User: The target is a hydrogenase maturation protease from Euryarchaeota.

Target sequence: MLLIVGLGNELAGEDACGILIAKEIIKEVKKEDWLRDKLESGELTIKYGINNYFSLIEESIGFDEVIVLDSISSEDLDEGEVVEISLGDNIHQVIPPHPVSLLQGIELMKSLGIFPEEFRIICVNVRRKSFGGRISEEVIRGMEIVKEIVMEEIAYEFGEGNS

Starting nanobody, numbered sequentially along the chain: DVQLQESGGGLVQAGGSLRLSCAASGSDSPINIMGWWRQAPGKEREFVARIDIFGYIRLADSVKGRFTISIDSAENTLALQMNRLKPEDTAVYYCFAIQGGRYWGQGTQVTVSS

Predicted starting complex, target first:
Amino acid sequence: MLLIVGLGNELAGEDACGILIAKEIIKEVKKEDWLRDKLESGELTIKYGINNYFSLIEESIGFDEVIVLDSISSEDLDEGEVVEISLGDNIHQVIPPHPVSLLQGIELMKSLGIFPEEFRIICVNVRRKSFGGRISEEVIRGMEIVKEIVMEEIAYEFGEGNS
Amino acid sequence: DVQLQESGGGLVQAGGSLRLSCAASGSDSPINIMGWWRQAPGKEREFVARIDIFGYIRLADSVKGRFTISIDSAENTLALQMNRLKPEDTAVYYCFAIQGGRYWGQGTQVTVSS
Repeated sequence: MLLIVGLGNELAGEDACGILIAKEIIKEVKKEDWLRDKLESGELTIKYGINNYFSLIEESIGFDEVIVLDSISSEDLDEGEVVEISLGDNIHQVIPPHPVSLLQGIELMKSLGIFPEEFRIICVNVRRKSFGGRISEEVIRGMEIVKEIVMEEIAYEFGEGNS
Repeated sequence: DVQLQESGGGLVQAGGSLRLSCAASGSDSPINIMGWWRQAPGKEREFVARIDIFGYIRLADSVKGRFTISIDSAENTLALQMNRLKPEDTAVYYCFAIQGGRYWGQGTQVTVSS
């Protein structure tokens, strides 16, 4: 079972990258009858509007793979740059949200044997948040990259690998 | 306009090894996903392996433990190390890339004899 979660607060506007990507993925999935069936059966679940990592951890219970879509703000990365957060090397990463609480939640789930086999966090870097909800072209391109990667993961999990 | 050129195919005895390479050119941006599909005579293309821009790897179940995929970012080349080859691995191997669209190489023949 695959869960895709767009993090953010839809009402905040500027933190909507994860939400917008999740919404675009829903649109793409619904174009294909066989993928729409997976969405309807719950084998594929796509959620958005979760705004904290504790709720994310609770929603992840019972899934084999979880892909989290979010934004980060790092001066070491370019606007719109895409990154995957490494859970193995998290001690020295500057990551919003607070790394200790996320790590403690992950360690607890692993110790209880309820952590997903695959847990990925894929982010778009947003150094400048526009008032009024404008998304830069760089961030739009980053969101497209994330969408392509996630759609290929969906195809891997549920497809025969056909062209 | 990504252009893909495969190399490294050939004839090998069962139990042997081959290393396929795929050189990508014609893109100013990093390629989001690269990988391999194969097509045996009279069969549909099947997925073999892929690697994304983060280094995250997916392998078909039929090749897990035998095939290794990697990318050399300095030379912008994709590699497929194929070990413990079986006659069932005989196919044309196609490199593919995803960068705003899907691109295919011309294919390289791999033949595994008994």

Reply: Every structure and binding effect here is a computer prediction rather than a measurement.

User: What does Y56->N do in the nanobody's CDR2?

Reply: Predicted affinity holds about level. Tyrosine hydrogen-bonds to the target's E118 and rests against R120. Asparagine stays against R120 and bonds to E84 instead, while the binder's R58 picks up E118 but nears the like-charged R120. The exchange seems even, and the start remains the working design.

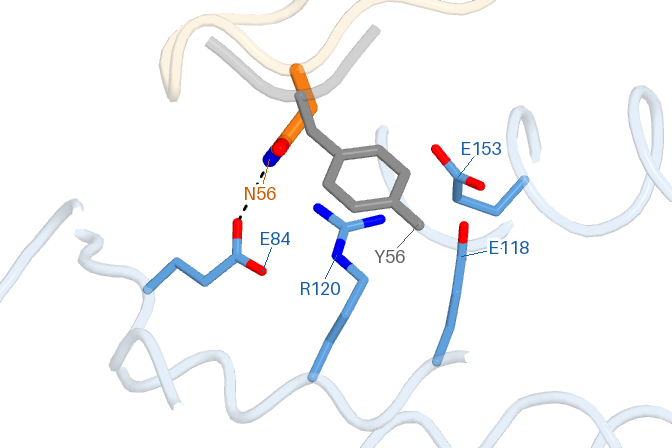
Y56->N near target E84, E118, R120 and E153, with the old side chain gray, the new one orange and target residues blue. Throughout, dashed lines are the polar contacts of just the one model drawn; the text counts only contacts that most of the models share.

User: And F54->Y, in the same loop?

Reply: Predicted affinity falls sharply. Phenylalanine lies against the target's V82, V83, E84, I122 and I149, a mostly hydrophobic patch. The mutant cannot be placed with confidence, so its contacts are unknown, but the added hydroxyl may be hard to accommodate there.

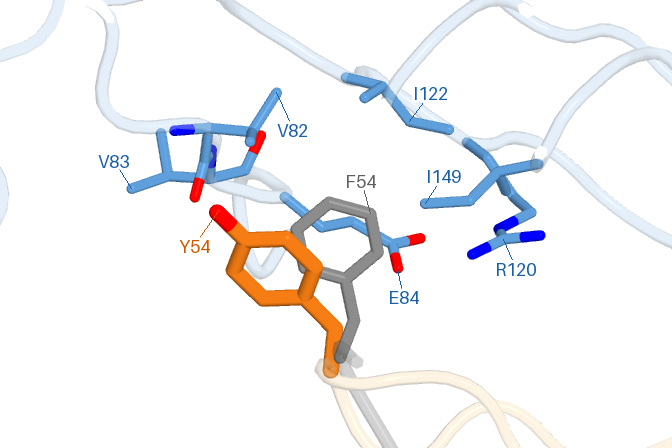
F54->Y laid onto the earlier pose, with target V82, V83, E84, R120, I122 and I149.

User: What about F54->D?

Reply: This mutant is far inferior by the score, and it too lacks a reliable pose. Aspartate would remove the ring and bring a negative charge to a greasy surface beside the target's E84, both plausible penalties.

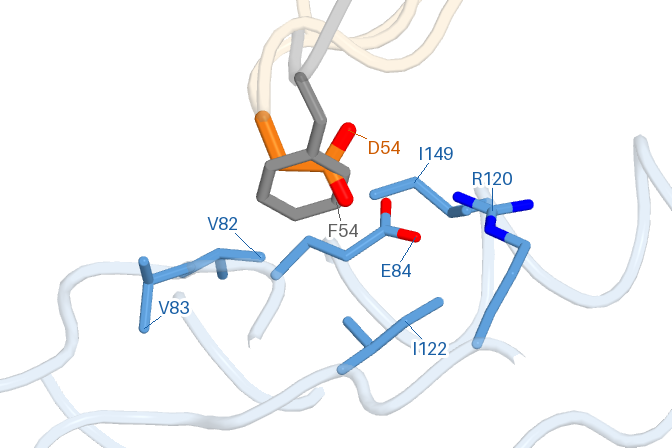
F54->D with target V82, V83, E84, R120, I122 and I149.

User: How does R50->K fare, also in CDR2?

Reply: Predicted affinity rises, and this becomes the working design. Lysine keeps arginine's hydrogen bond to the backbone of target E152 and its salt bridge with E153. The binder's D52 also loses a close approach to E153, so eased repulsion between those acids may contribute.

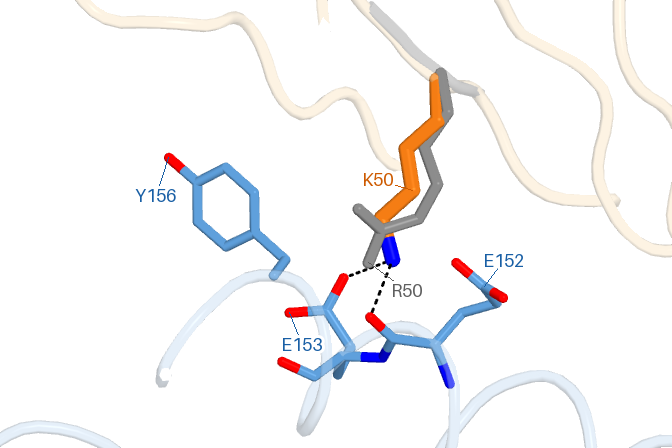
R50->K with target E152, E153 and Y156.

User: What happens with L59->M, further along CDR2?

Reply: The score is essentially unchanged, and leucine stays. Its backbone hydrogen-bonds to the target's Y156, whereas methionine only grazes that residue. The bond appears to contribute little.

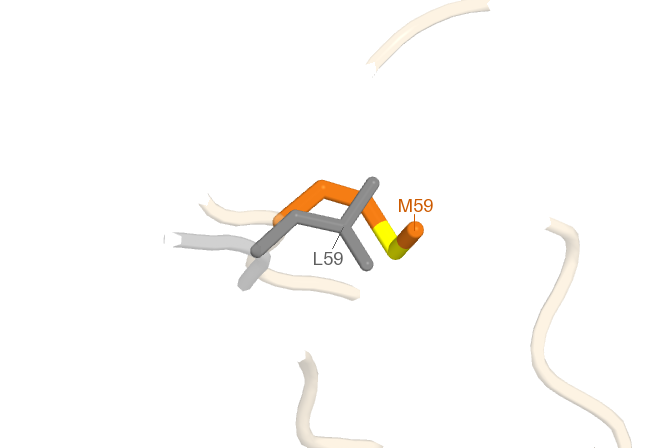
L59->M, with no target residue near enough to draw.

User: And G100->T in CDR3?

Reply: Predicted affinity falls. Both residues make a backbone hydrogen bond to the target's E148, and elsewhere the binder's W37 loses touch with target S163. That hardly explains the drop, though the loop may need glycine's flexibility.

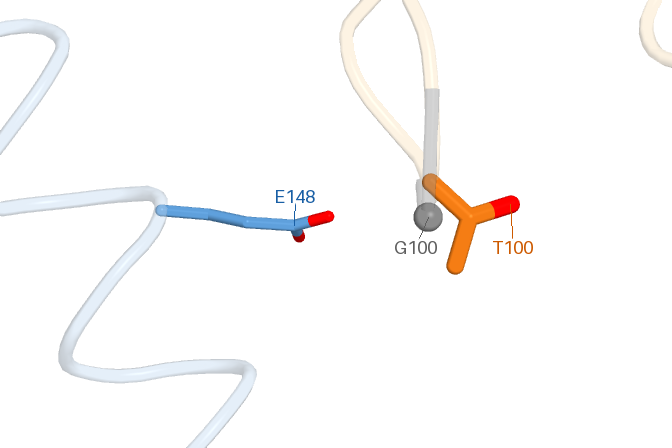
G100->T with target E148.

User: Back in CDR2, what does R58->S do?

Reply: It is inferior by the score. Arginine forms salt bridges with the target's E65, E153 and E157 and leans on Y156. Serine keeps only the Y156 contact, and the binder's K50 loses its bond to the E152 backbone. This acidic cluster probably needs a long, positive side chain.

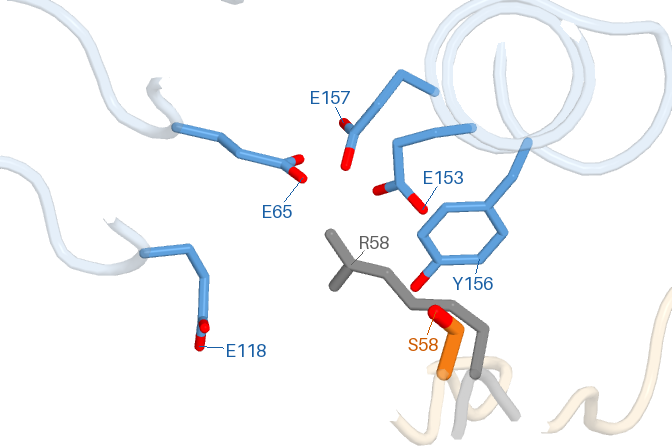
R58->S with target E65, E118, E153, Y156 and E157.

User: What about F54->S?

Reply: Predicted affinity falls, though less than with tyrosine or aspartate. Serine hydrogen-bonds to the target's E84 but gives up V82, V83, I122 and I149, and the binder's D52 now lies near the like-charged E84. A polar bond seems a poor substitute for covering the hydrophobic patch.

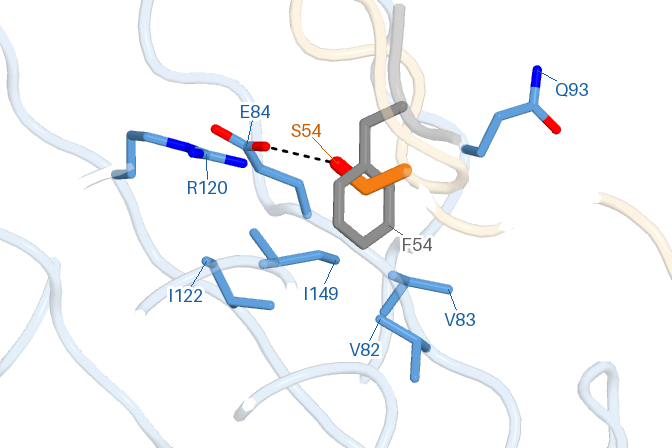
F54->S with target V82, V83, E84, Q93, R120, I122 and I149.

User: How does D52->E in CDR2 compare?

Reply: By the score it is far inferior. Glutamate retains aspartate's salt bridge with the target's R120 and touches I149, but its charge comes close to both E84 and E153. The binder also loses the K50 bond to target E152 and the I53 contact with I149. The extra methylene probably pushes the acid among repelling neighbors.

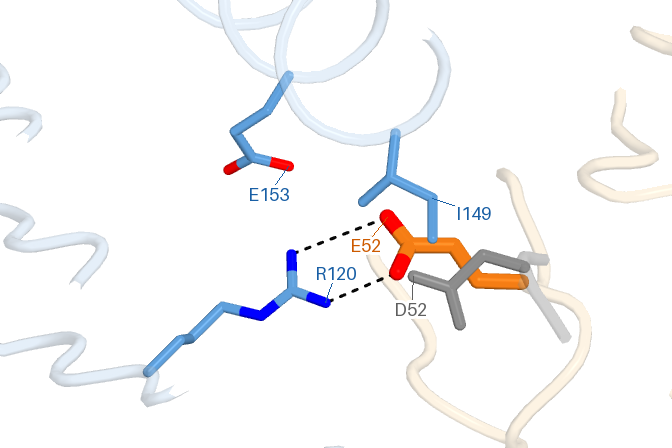
D52->E with target R120, I149 and E153.

User: And G101->N in CDR3?

Reply: Predicted affinity barely moves, so glycine stays. It only brushes the target's E148, and asparagine makes no consistent contact, suggesting a position at the margin of the interface.

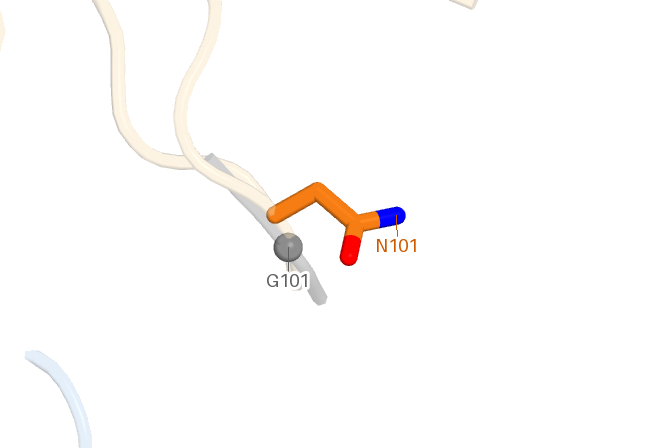
G101->N, with no target residue near enough to draw.

User: What does N32->F do in CDR1?

Reply: There is a fall in predicted affinity. Asparagine touches the target's I145 and hydrogen-bonds to E148. Phenylalanine lies against both but cannot make that bond, which likely matters more than added hydrophobic surface.

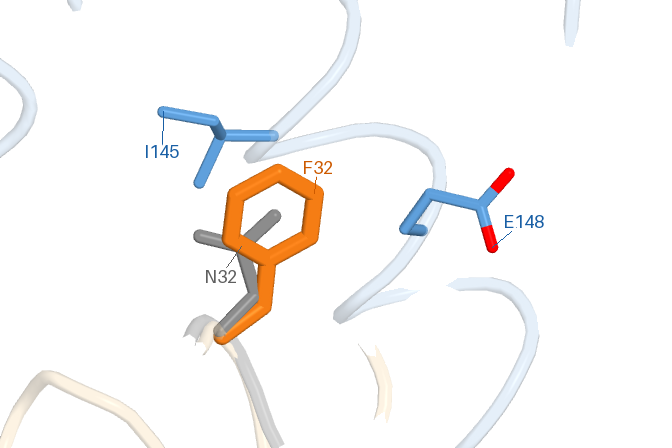
N32->F with target I145 and E148.

User: What about R102->P in CDR3?

Reply: The mutant is inferior by the score. Arginine forms a salt bridge with the target's E152, while proline has no lasting contact. Losing the charge pair is the likely cost, though proline may also constrain the loop.

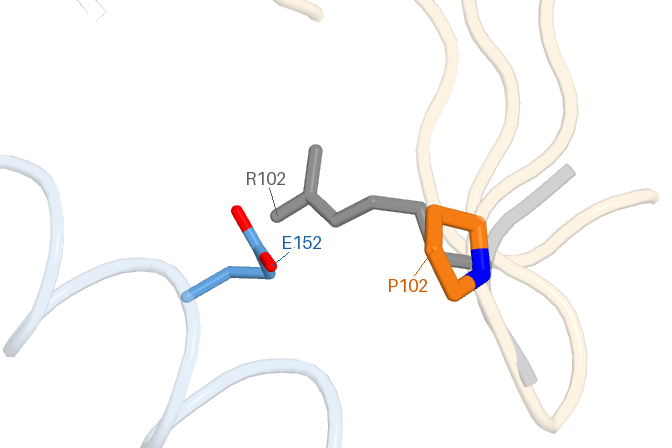
R102->P with target E152.

User: And Y56->T in CDR2?

Reply: This swap is superior by the score and joins K50 in the working design. Tyrosine bonds to the target's E118 and touches R120 and E153, while threonine sits against R120 and hydrogen-bonds directly to it. The binder's framework residues W37 and F47 gain contact with target E160, K50 switches its salt bridge from E153 to E152, and R58 loses E157. Since asparagine made no difference earlier, the gain may reflect the R120 bond or this wider resettling rather than smaller size alone.

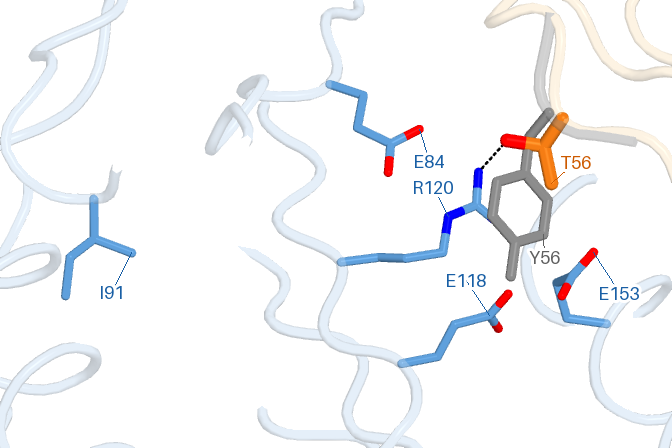
Y56->T with target E84, I91, E118, R120 and E153.

User: What happens with F54->L?

Reply: Predicted affinity stays about the same, and phenylalanine is retained. Leucine covers the same target residues, V82, V83, E84, I122 and I149, although the binder's W37, F47 and K50 lose contact with E160. The patch appears to need nonpolar bulk, aromatic or not.

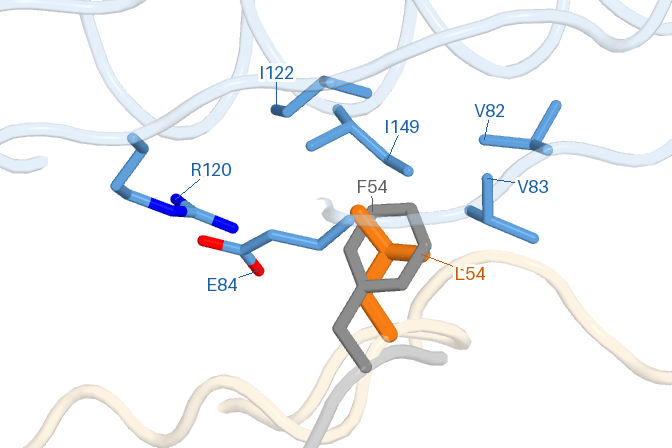
F54->L with target V82, V83, E84, R120, I122 and I149.

User: And I33->V in CDR1?

Reply: The two are about even by the score, so isoleucine stays. It touches the target's I149 and E152, while the shorter valine reaches only E152. The binder's K64 also loses a hydrogen bond to target Y156, but neither loss seems costly.

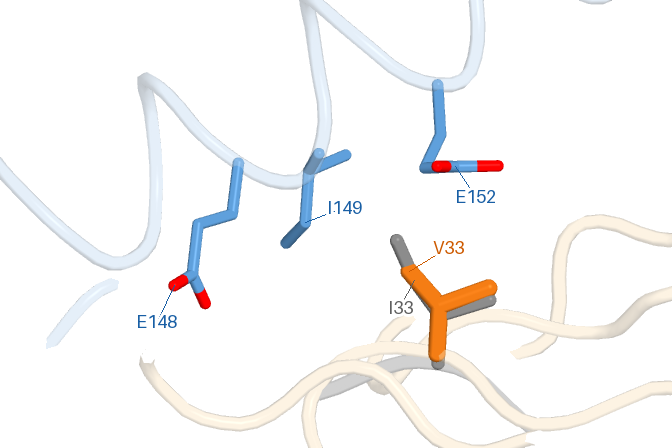
I33->V with target E148, I149 and E152.

User: What does K50->D do in CDR2?

Reply: Predicted affinity falls steeply. In the working design, lysine bonds to the backbone of target E152 and forms salt bridges with E152 and E160. The mutant adopts a different pose, with aspartate paired to the target's R36. Reversing the charge probably makes the original acidic site repulsive.

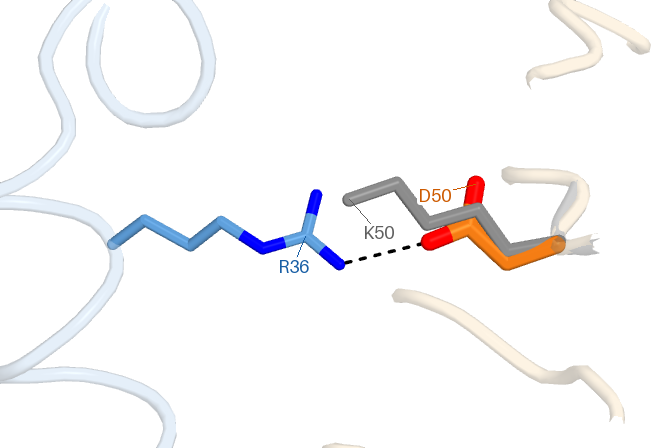
K50->D with the old binder laid onto the new pose, showing target R36.

User: Which design comes out best overall?

Reply: The one carrying R50->K and Y56->T, which is superior to the start by the score and has a confidently predicted interface.

Final sequence: DVQLQESGGGLVQAGGSLRLSCAASGSDSPINIMGWWRQAPGKEREFVAKIDIFGTIRLADSVKGRFTISIDSAENTLALQMNRLKPEDTAVYYCFAIQGGRYWGQGTQVTVSS

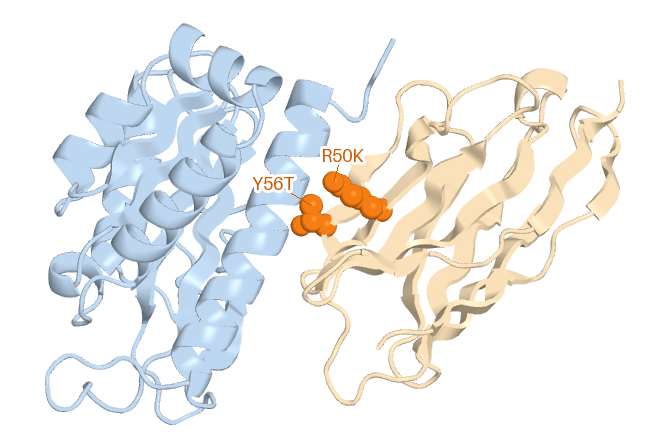
The final complex, with the target pale blue, the binder pale orange and side chains that differ from the start as orange spheres.

User: What does this target want from a binder?

Reply: The predictions favor positive charges facing its acidic surface and a nonpolar side chain on its hydrophobic patch, with CDR2 supplying much of both. Binder position 54 needs phenylalanine or leucine against target V82, V83, I122 and I149. Lysine does best of those tried at 50, facing target E152 and E160. Arginine suits 58, among target E65, E118 and E153, and 102, opposite E152.

Short polar side chains are favored around the target's R120: aspartate at binder position 52 and threonine at 56. Near target E148, the predictions prefer the binder's hydrogen-bonding N32 and its G100. Binder positions 33, 59 and 101 tolerate the swaps tried, without gain.

The changes to avoid are a hydroxyl or negative charge at 54, an acid at 50, a longer acid at 52, phenylalanine at 32, threonine at 100, and loss of the arginine at 58 or 102.